User: The target is a DUF4254 domain-containing protein from Nocardia, possibly just one domain of it, and the binder is a 92-residue minibinder.

Target: MIAIGPTADLPSKYQLLHACRGSVPAGHPLLDGAHRLAVLHARRWSSDRDGVDVVDQARTLLIAELDRWVTGRFPPAHGAASIHTETLGAVIDRLAYYTAAAEAAPNAAELRCLWRKLGELAVAYSDLAAEVRRGVRRLPGCS

Starting binder: LPELIRRLFAPLNAEEAERVAALLGERLIEAMYARLQALRADPNATQADINAVWDYALELFDLIEDLVDEKIDAAGGGRRARRRWRRRWYQR

Here is the predicted structure of the unmutated complex.
Amino acid sequence: MIAIGPTADLPSKYQLLHACRGSVPAGHPLLDGAHRLAVLHARRWSSDRDGVDVVDQARTLLIAELDRWVTGRFPPAHGAASIHTETLGAVIDRLAYYTAAAEAAPNAAELRCLWRKLGELAVAYSDLAAEVRRGVRRLPGCS
Amino acid sequence: LPELIRRLFAPLNAEEAERVAALLGERLIEAMYARLQALRADPNATQADINAVWDYALELFDLIEDLVDEKIDAAGGGRRARRRWRRRWYQR
Repeated sequence: MIAIGPTADLPSKYQLLHACRGSVPAGHPLLDGAHRLAVLHARRWSSDRDGVDVVDQARTLLIAELDRWVTGRFPPAHGAASIHTETLGAVIDRLAYYTAAAEAAPNAAELRCLWRKLGELAVAYSDLAAEVRRGVRRLPGCS
Repeated sequence: LPELIRRLFAPLNAEEAERVAALLGERLIEAMYARLQALRADPNATQADINAVWDYALELFDLIEDLVDEKIDAAGGGRRARRRWRRRWYQR
């Protein structure tokens, strides 16, 4: 399977934030996934209990799909132990959640709070993406 | 508006730029919310109108971040200094 669009690099935080709100065809799996997750979160707000379960199952599958893509393109370095940091798919899901929540903000103060959370998550995404890229470049060893 | 923001930042040093960014960011969020509320009350407004407000806000925040980054770089800072100010910027 050949990636379409970008060179299979990881998108920037700005690209992800735009994708959460945009309808522009992304061509990148993570950008398409971010948009689809944001749509799912928005749909969740208007759903009854049965609809919420369906949406949450779809989100779980999509997060796993994004993480499989990441692992396929940026396999973990040798000896990379599982740590308690979220996966890229999980961070993108949270970016999508807070984007949808910010649309529903009831006042400017709540919007400001949600915007700060988006900013914090965007920094976390950038940090994790840098670590994922480093895992492809070198085997972890002694410092 | 982007050109006015560039002119506002042009004479500033890095410390001034960070302070102006914090104040401008608060004002932009307030303006963004007011615009979104007006669109929600407008029966002719579309989802595309709402998305355009979001995209413009993101563009302006990106511009502010770039301008502060430039001032930090001009003062001799590097990637670590830019990262530190961005943490402060988003923690507010």

Where is the site?

Reply: It is mostly helical, spanning target residues K13 to S23 and A102 to D127, with a loop at A105 to N107. All structures and outcomes here are computational predictions, and none has been measured.

User: What does Y33F do in the binder's second helix?

Reply: The modelled interface holds level, so the starting design remains the parent. Phenylalanine gives up hydrogen bonds to the backbone of target P106 and N107 but still rests against both, plus A108 and L111. The hydroxyl appears dispensable.

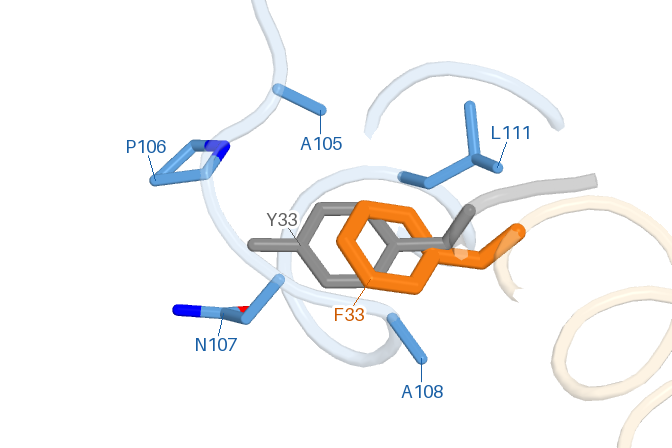
Y33F beside target P106, N107, A108 and L111, with the old side chain gray, the new one orange and target residues blue. Here and below, any dashes link polar atoms that lie close in one sampled model; only those that persist from model to model count as bonds in the text.

User: And Y33K+Y90R?

Reply: The modelled interface deteriorates sharply, and the binder cannot be placed reliably. Y33 loses its ring by the target loop, as does Y90, in the fourth helix, over target G119. Positive charges may suit these surfaces poorly, but their effects cannot be separated.

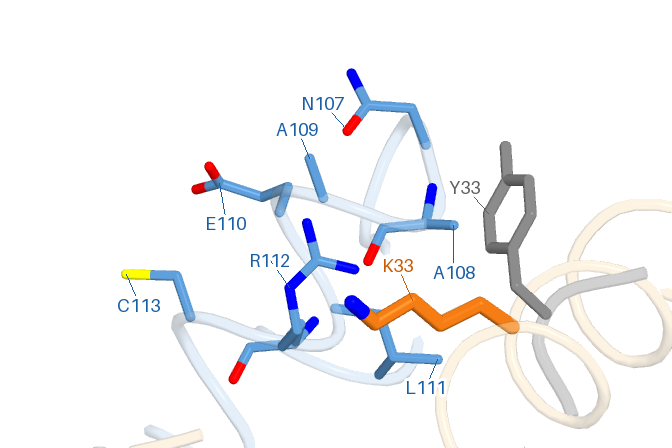
Y33K overlaid on the parent's pose, near target N107, A108 and L111.

User: What about W54K+Q91M?

Reply: This variant also makes the modelled interface deteriorate severely, leaving its position uncertain. In the parent, third-helix W54 nestles among target R21, A102, W115 and L118, while Q91 touches target E120. Lysine plausibly fits that largely nonpolar pocket badly, though Q91M may contribute.

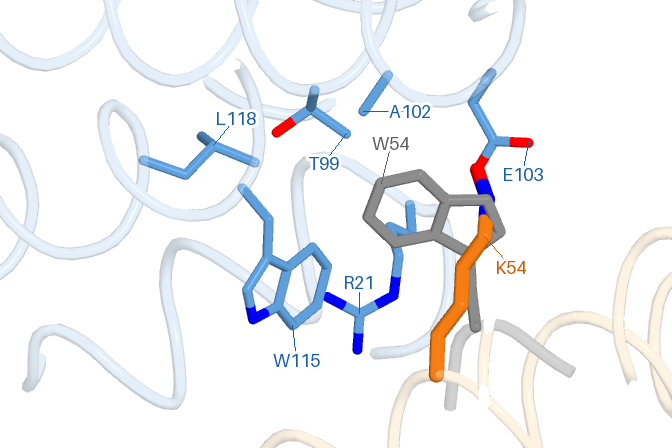
W54K among target R21, A102, W115 and L118.

User: How does E59D fare, in the third helix?

Reply: The modelled interface improves, and this becomes the parent. Glutamate has no lasting partner, whereas the shorter aspartate hydrogen-bonds to target H18, probably because its reach fits better. Binder Y90 also gains a hydrogen bond to target Y14 and contact with V123.

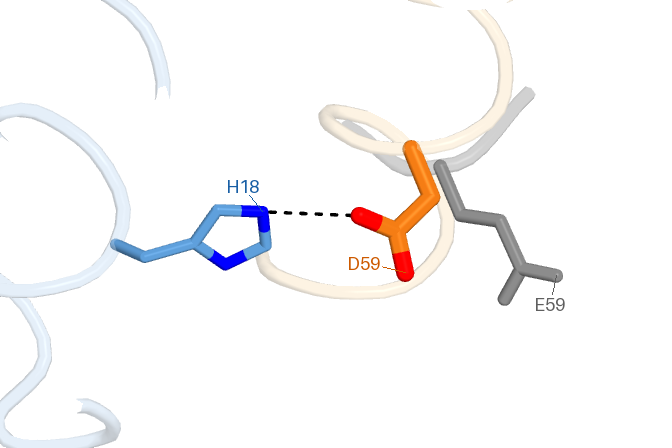
E59D beside target H18.

User: Then D59H+Y90E?

Reply: The modelled interface deteriorates. H59 drops the bond to target H18. E90 loses target Y14 and V123, lying instead against G119 and the similarly charged E120. Either change could be responsible.

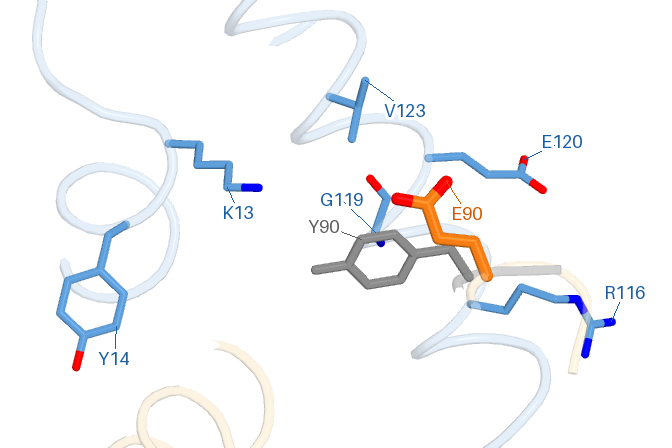
Y90E near target Y14, G119, E120 and V123.

User: What happens with R40G+D59L?

Reply: Here the modelled interface deteriorates too. Second-helix R40 only grazes target A105, and glycine loses even that. Leucine cannot hydrogen-bond to target H18, and salt bridges rearrange elsewhere. This again suggests D59 is useful, without isolating it.

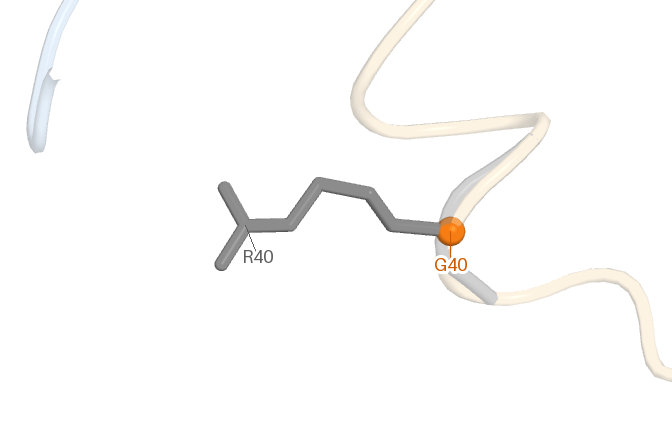
R40G with the parent overlaid on the new pose and no target residue close enough to draw.

User: And L58I+F61E, both in the third helix?

Reply: The pair improves the modelled interface and is carried forward. I58 keeps leucine's contacts with target L17, H18 and W115 and adds Y14. E61 still lies against target W115 and now hydrogen-bonds to it, and binder A57 settles against that ring too. Better fit and the new bond may both help, although binder Y90 loses its bond to target Y14.

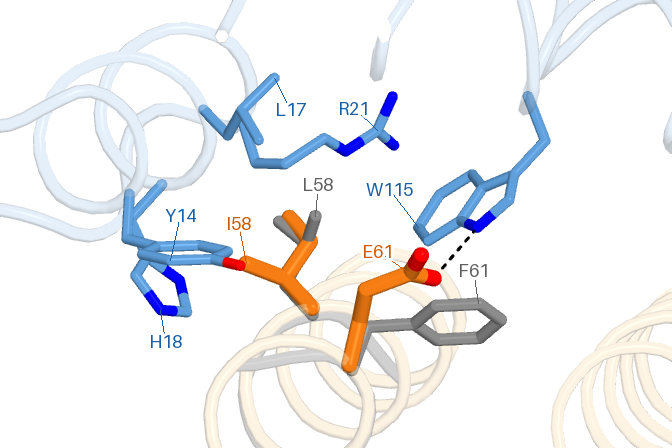
L58I+F61E beside target Y14, L17, H18 and W115.

User: What does I58T+R83H do?

Reply: The modelled interface deteriorates. The smaller, polar T58 keeps target L17 and hydrogen-bonds to R21, but loses Y14, H18 and W115. In the fourth helix, H83 trades a salt bridge with target D127 for a glancing touch. Both losses could matter.

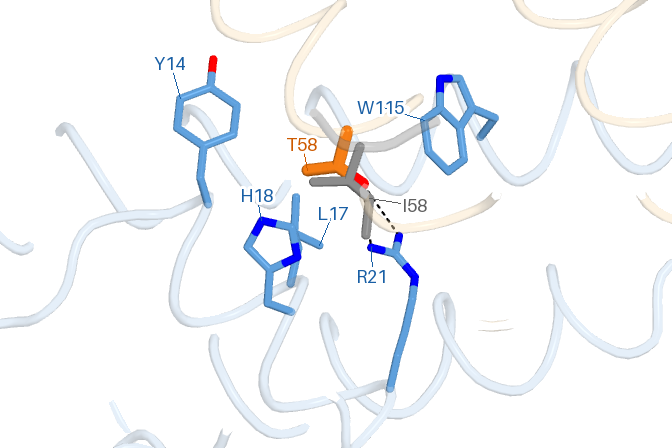
I58T near target Y14, L17, H18, R21 and W115.

User: And I58R+Y90R?

Reply: With these arginines, the modelled interface deteriorates. R58 retains only target W115, while R90 gives up snug contact with target G119 and V123 and just brushes R116, E120 and V123. Long, charged side chains seem to cover these patches poorly.

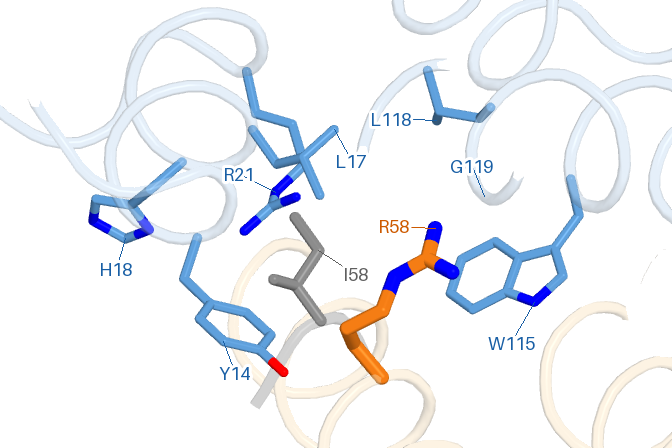
I58R near target Y14, L17, H18 and W115.

User: What about E26D, in the second helix?

Reply: The modelled interface is essentially unchanged, and the parent stays. Aspartate loses the salt bridge to target R116 and only skims R112. That bridge may matter little, or new hydrogen bonds from binder Y33 and Y90 may compensate.

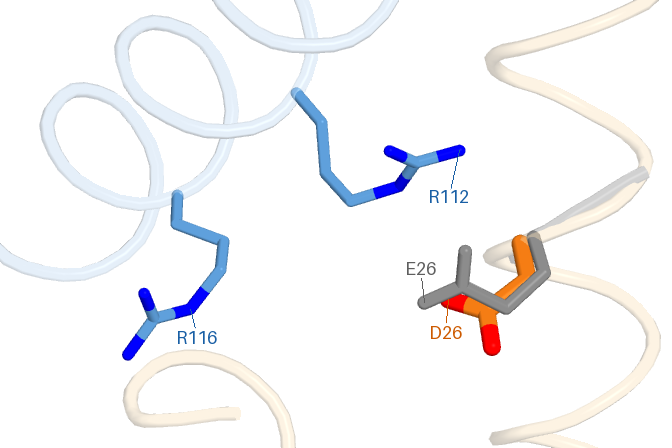
E26D near target R112 and R116.

User: And A57D, in the third helix?

Reply: The modelled interface deteriorates dramatically. Alanine's methyl sits against target W115, a contact aspartate nearly loses. Forcing a larger, charged group against the ring probably costs both fit and hydration.

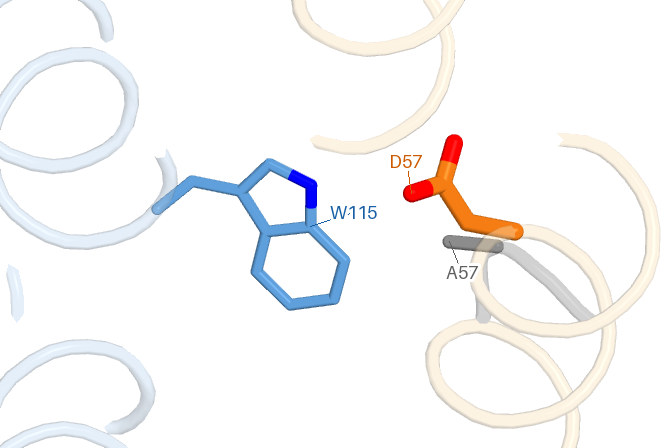
A57D beside target W115.

User: How does W54D fare?

Reply: It makes the modelled interface deteriorate, and the binder shifts position. Aspartate gains a salt bridge to target R21 and a hydrogen bond to W115, but abandons A102, E103 and L111. Polar bonds apparently cannot replace a ring filling this pocket.

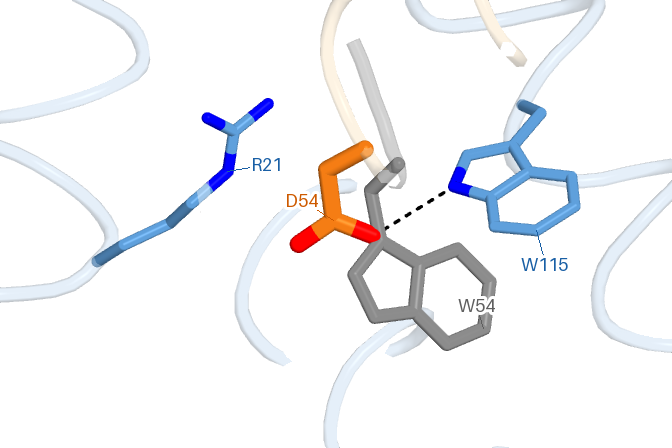
W54D beside target R21 and W115, with the parent overlaid on the new pose.

User: What of N51D+E65N, along the third helix?

Reply: The modelled interface stays about even, so neither is kept. D51 swaps hydrogen bonds to target R21 for a salt bridge with it and a bond to S23. N65 loses the salt bridge to target K13 and the bond to Y14. Gain and loss may cancel.

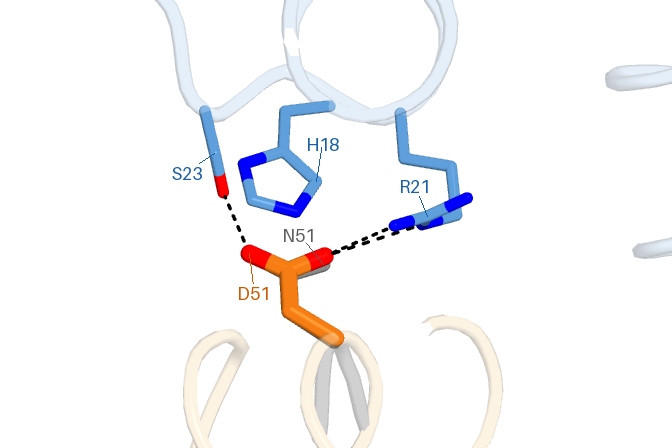
N51D near target H18, R21 and S23, with the parent overlaid on the new pose.

User: And Y90H?

Reply: There is little change in the modelled interface, and the parent stands. Histidine preserves contact with target G119 and V123 and adds a hydrogen bond to K13, suggesting that a smaller ring suffices.

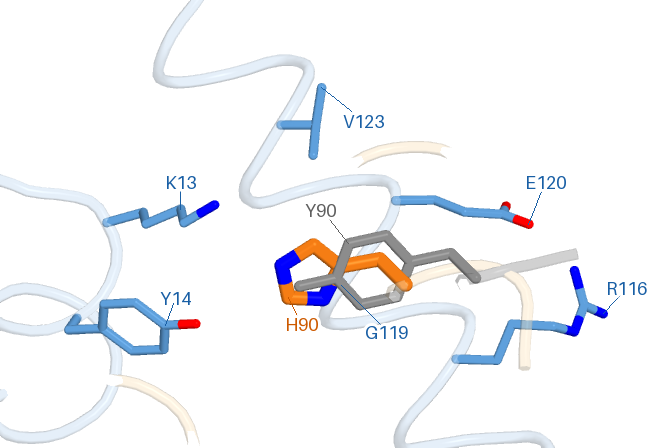
Y90H near target K13, G119 and V123.

User: What does I29P+I58M do?

Reply: The modelled interface deteriorates steeply. P29 keeps target R112 but loses L111 and W115, and proline may distort the second helix. M58 loses target H18 but keeps Y14, L17 and W115, adding a backbone bond to Y14. Proline is the likelier cause, though it is not tested alone.

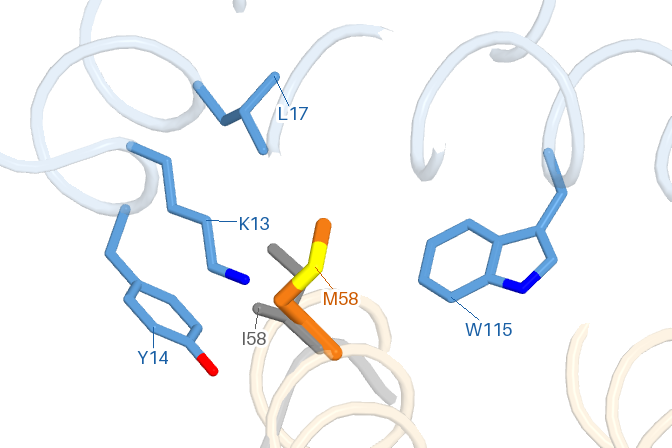
I58M near target Y14, L17 and W115, with the parent overlaid on the new pose.

User: And G25S+W54F?

Reply: The modelled interface improves, giving a new parent. Second-helix position 25 has no lasting target partner either way, though serine may steady the helix. F54 keeps target R21, A102, E103 and W115 but loses L111. Binder R40, I50 and D55 gain contacts with target A105, E103 and R21, respectively. The smaller ring may allow closer seating, but neither substitution can take sole credit.

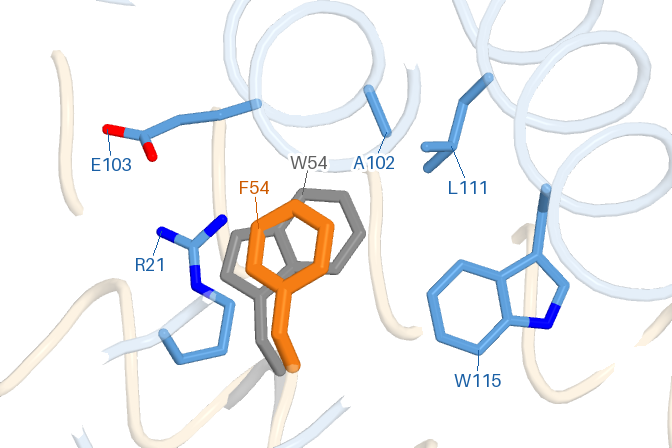
W54F among target R21, A102, E103, L111 and W115.

User: Which design is best overall?

Reply: That variant, carrying G25S+W54F+L58I+E59D+F61E. Its modelled interface is confidently predicted and improves greatly on the start.

Final binder: LPELIRRLFAPLNAEEAERVAALLSERLIEAMYARLQALRADPNATQADINAVFDYAIDLEDLIEDLVDEKIDAAGGGRRARRRWRRRWYQR

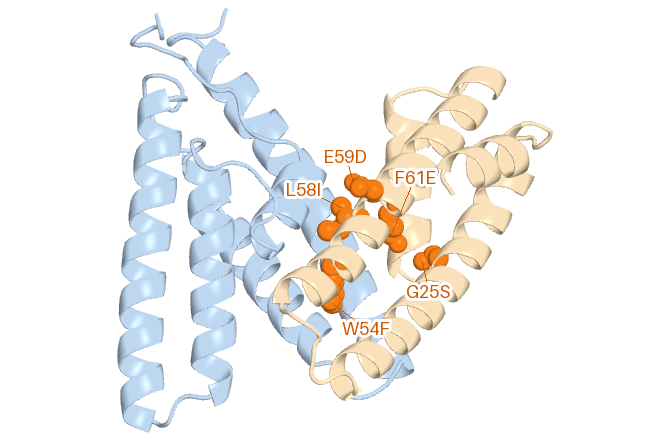
The final complex, with the target pale blue, the binder pale orange and side chains that differ from the start as orange spheres.

User: What does this target want from a binder?

Reply: The predictions favor a close-fitting, largely nonpolar core around target W115: isoleucine at binder position 29, an aromatic ring at 54 and a small alanine at 57, with isoleucine at 58 covering target Y14, L17 and H18. Rings also suit binder position 33, against the target's P106 loop, and 90, over target G119 and V123.

Around that core they favor well-placed acids, with binder D59 bonding to target H18 and E61 to target W115. Binder R83 pairs with target D127, while the salt bridges from binder E26 and E65 appear more negotiable.

They argue most clearly against aspartate at binder positions 54 and 57. Paired substitutions also caution against proline at 29, threonine or arginine at 58, and charged replacements for the rings at 33 and 90.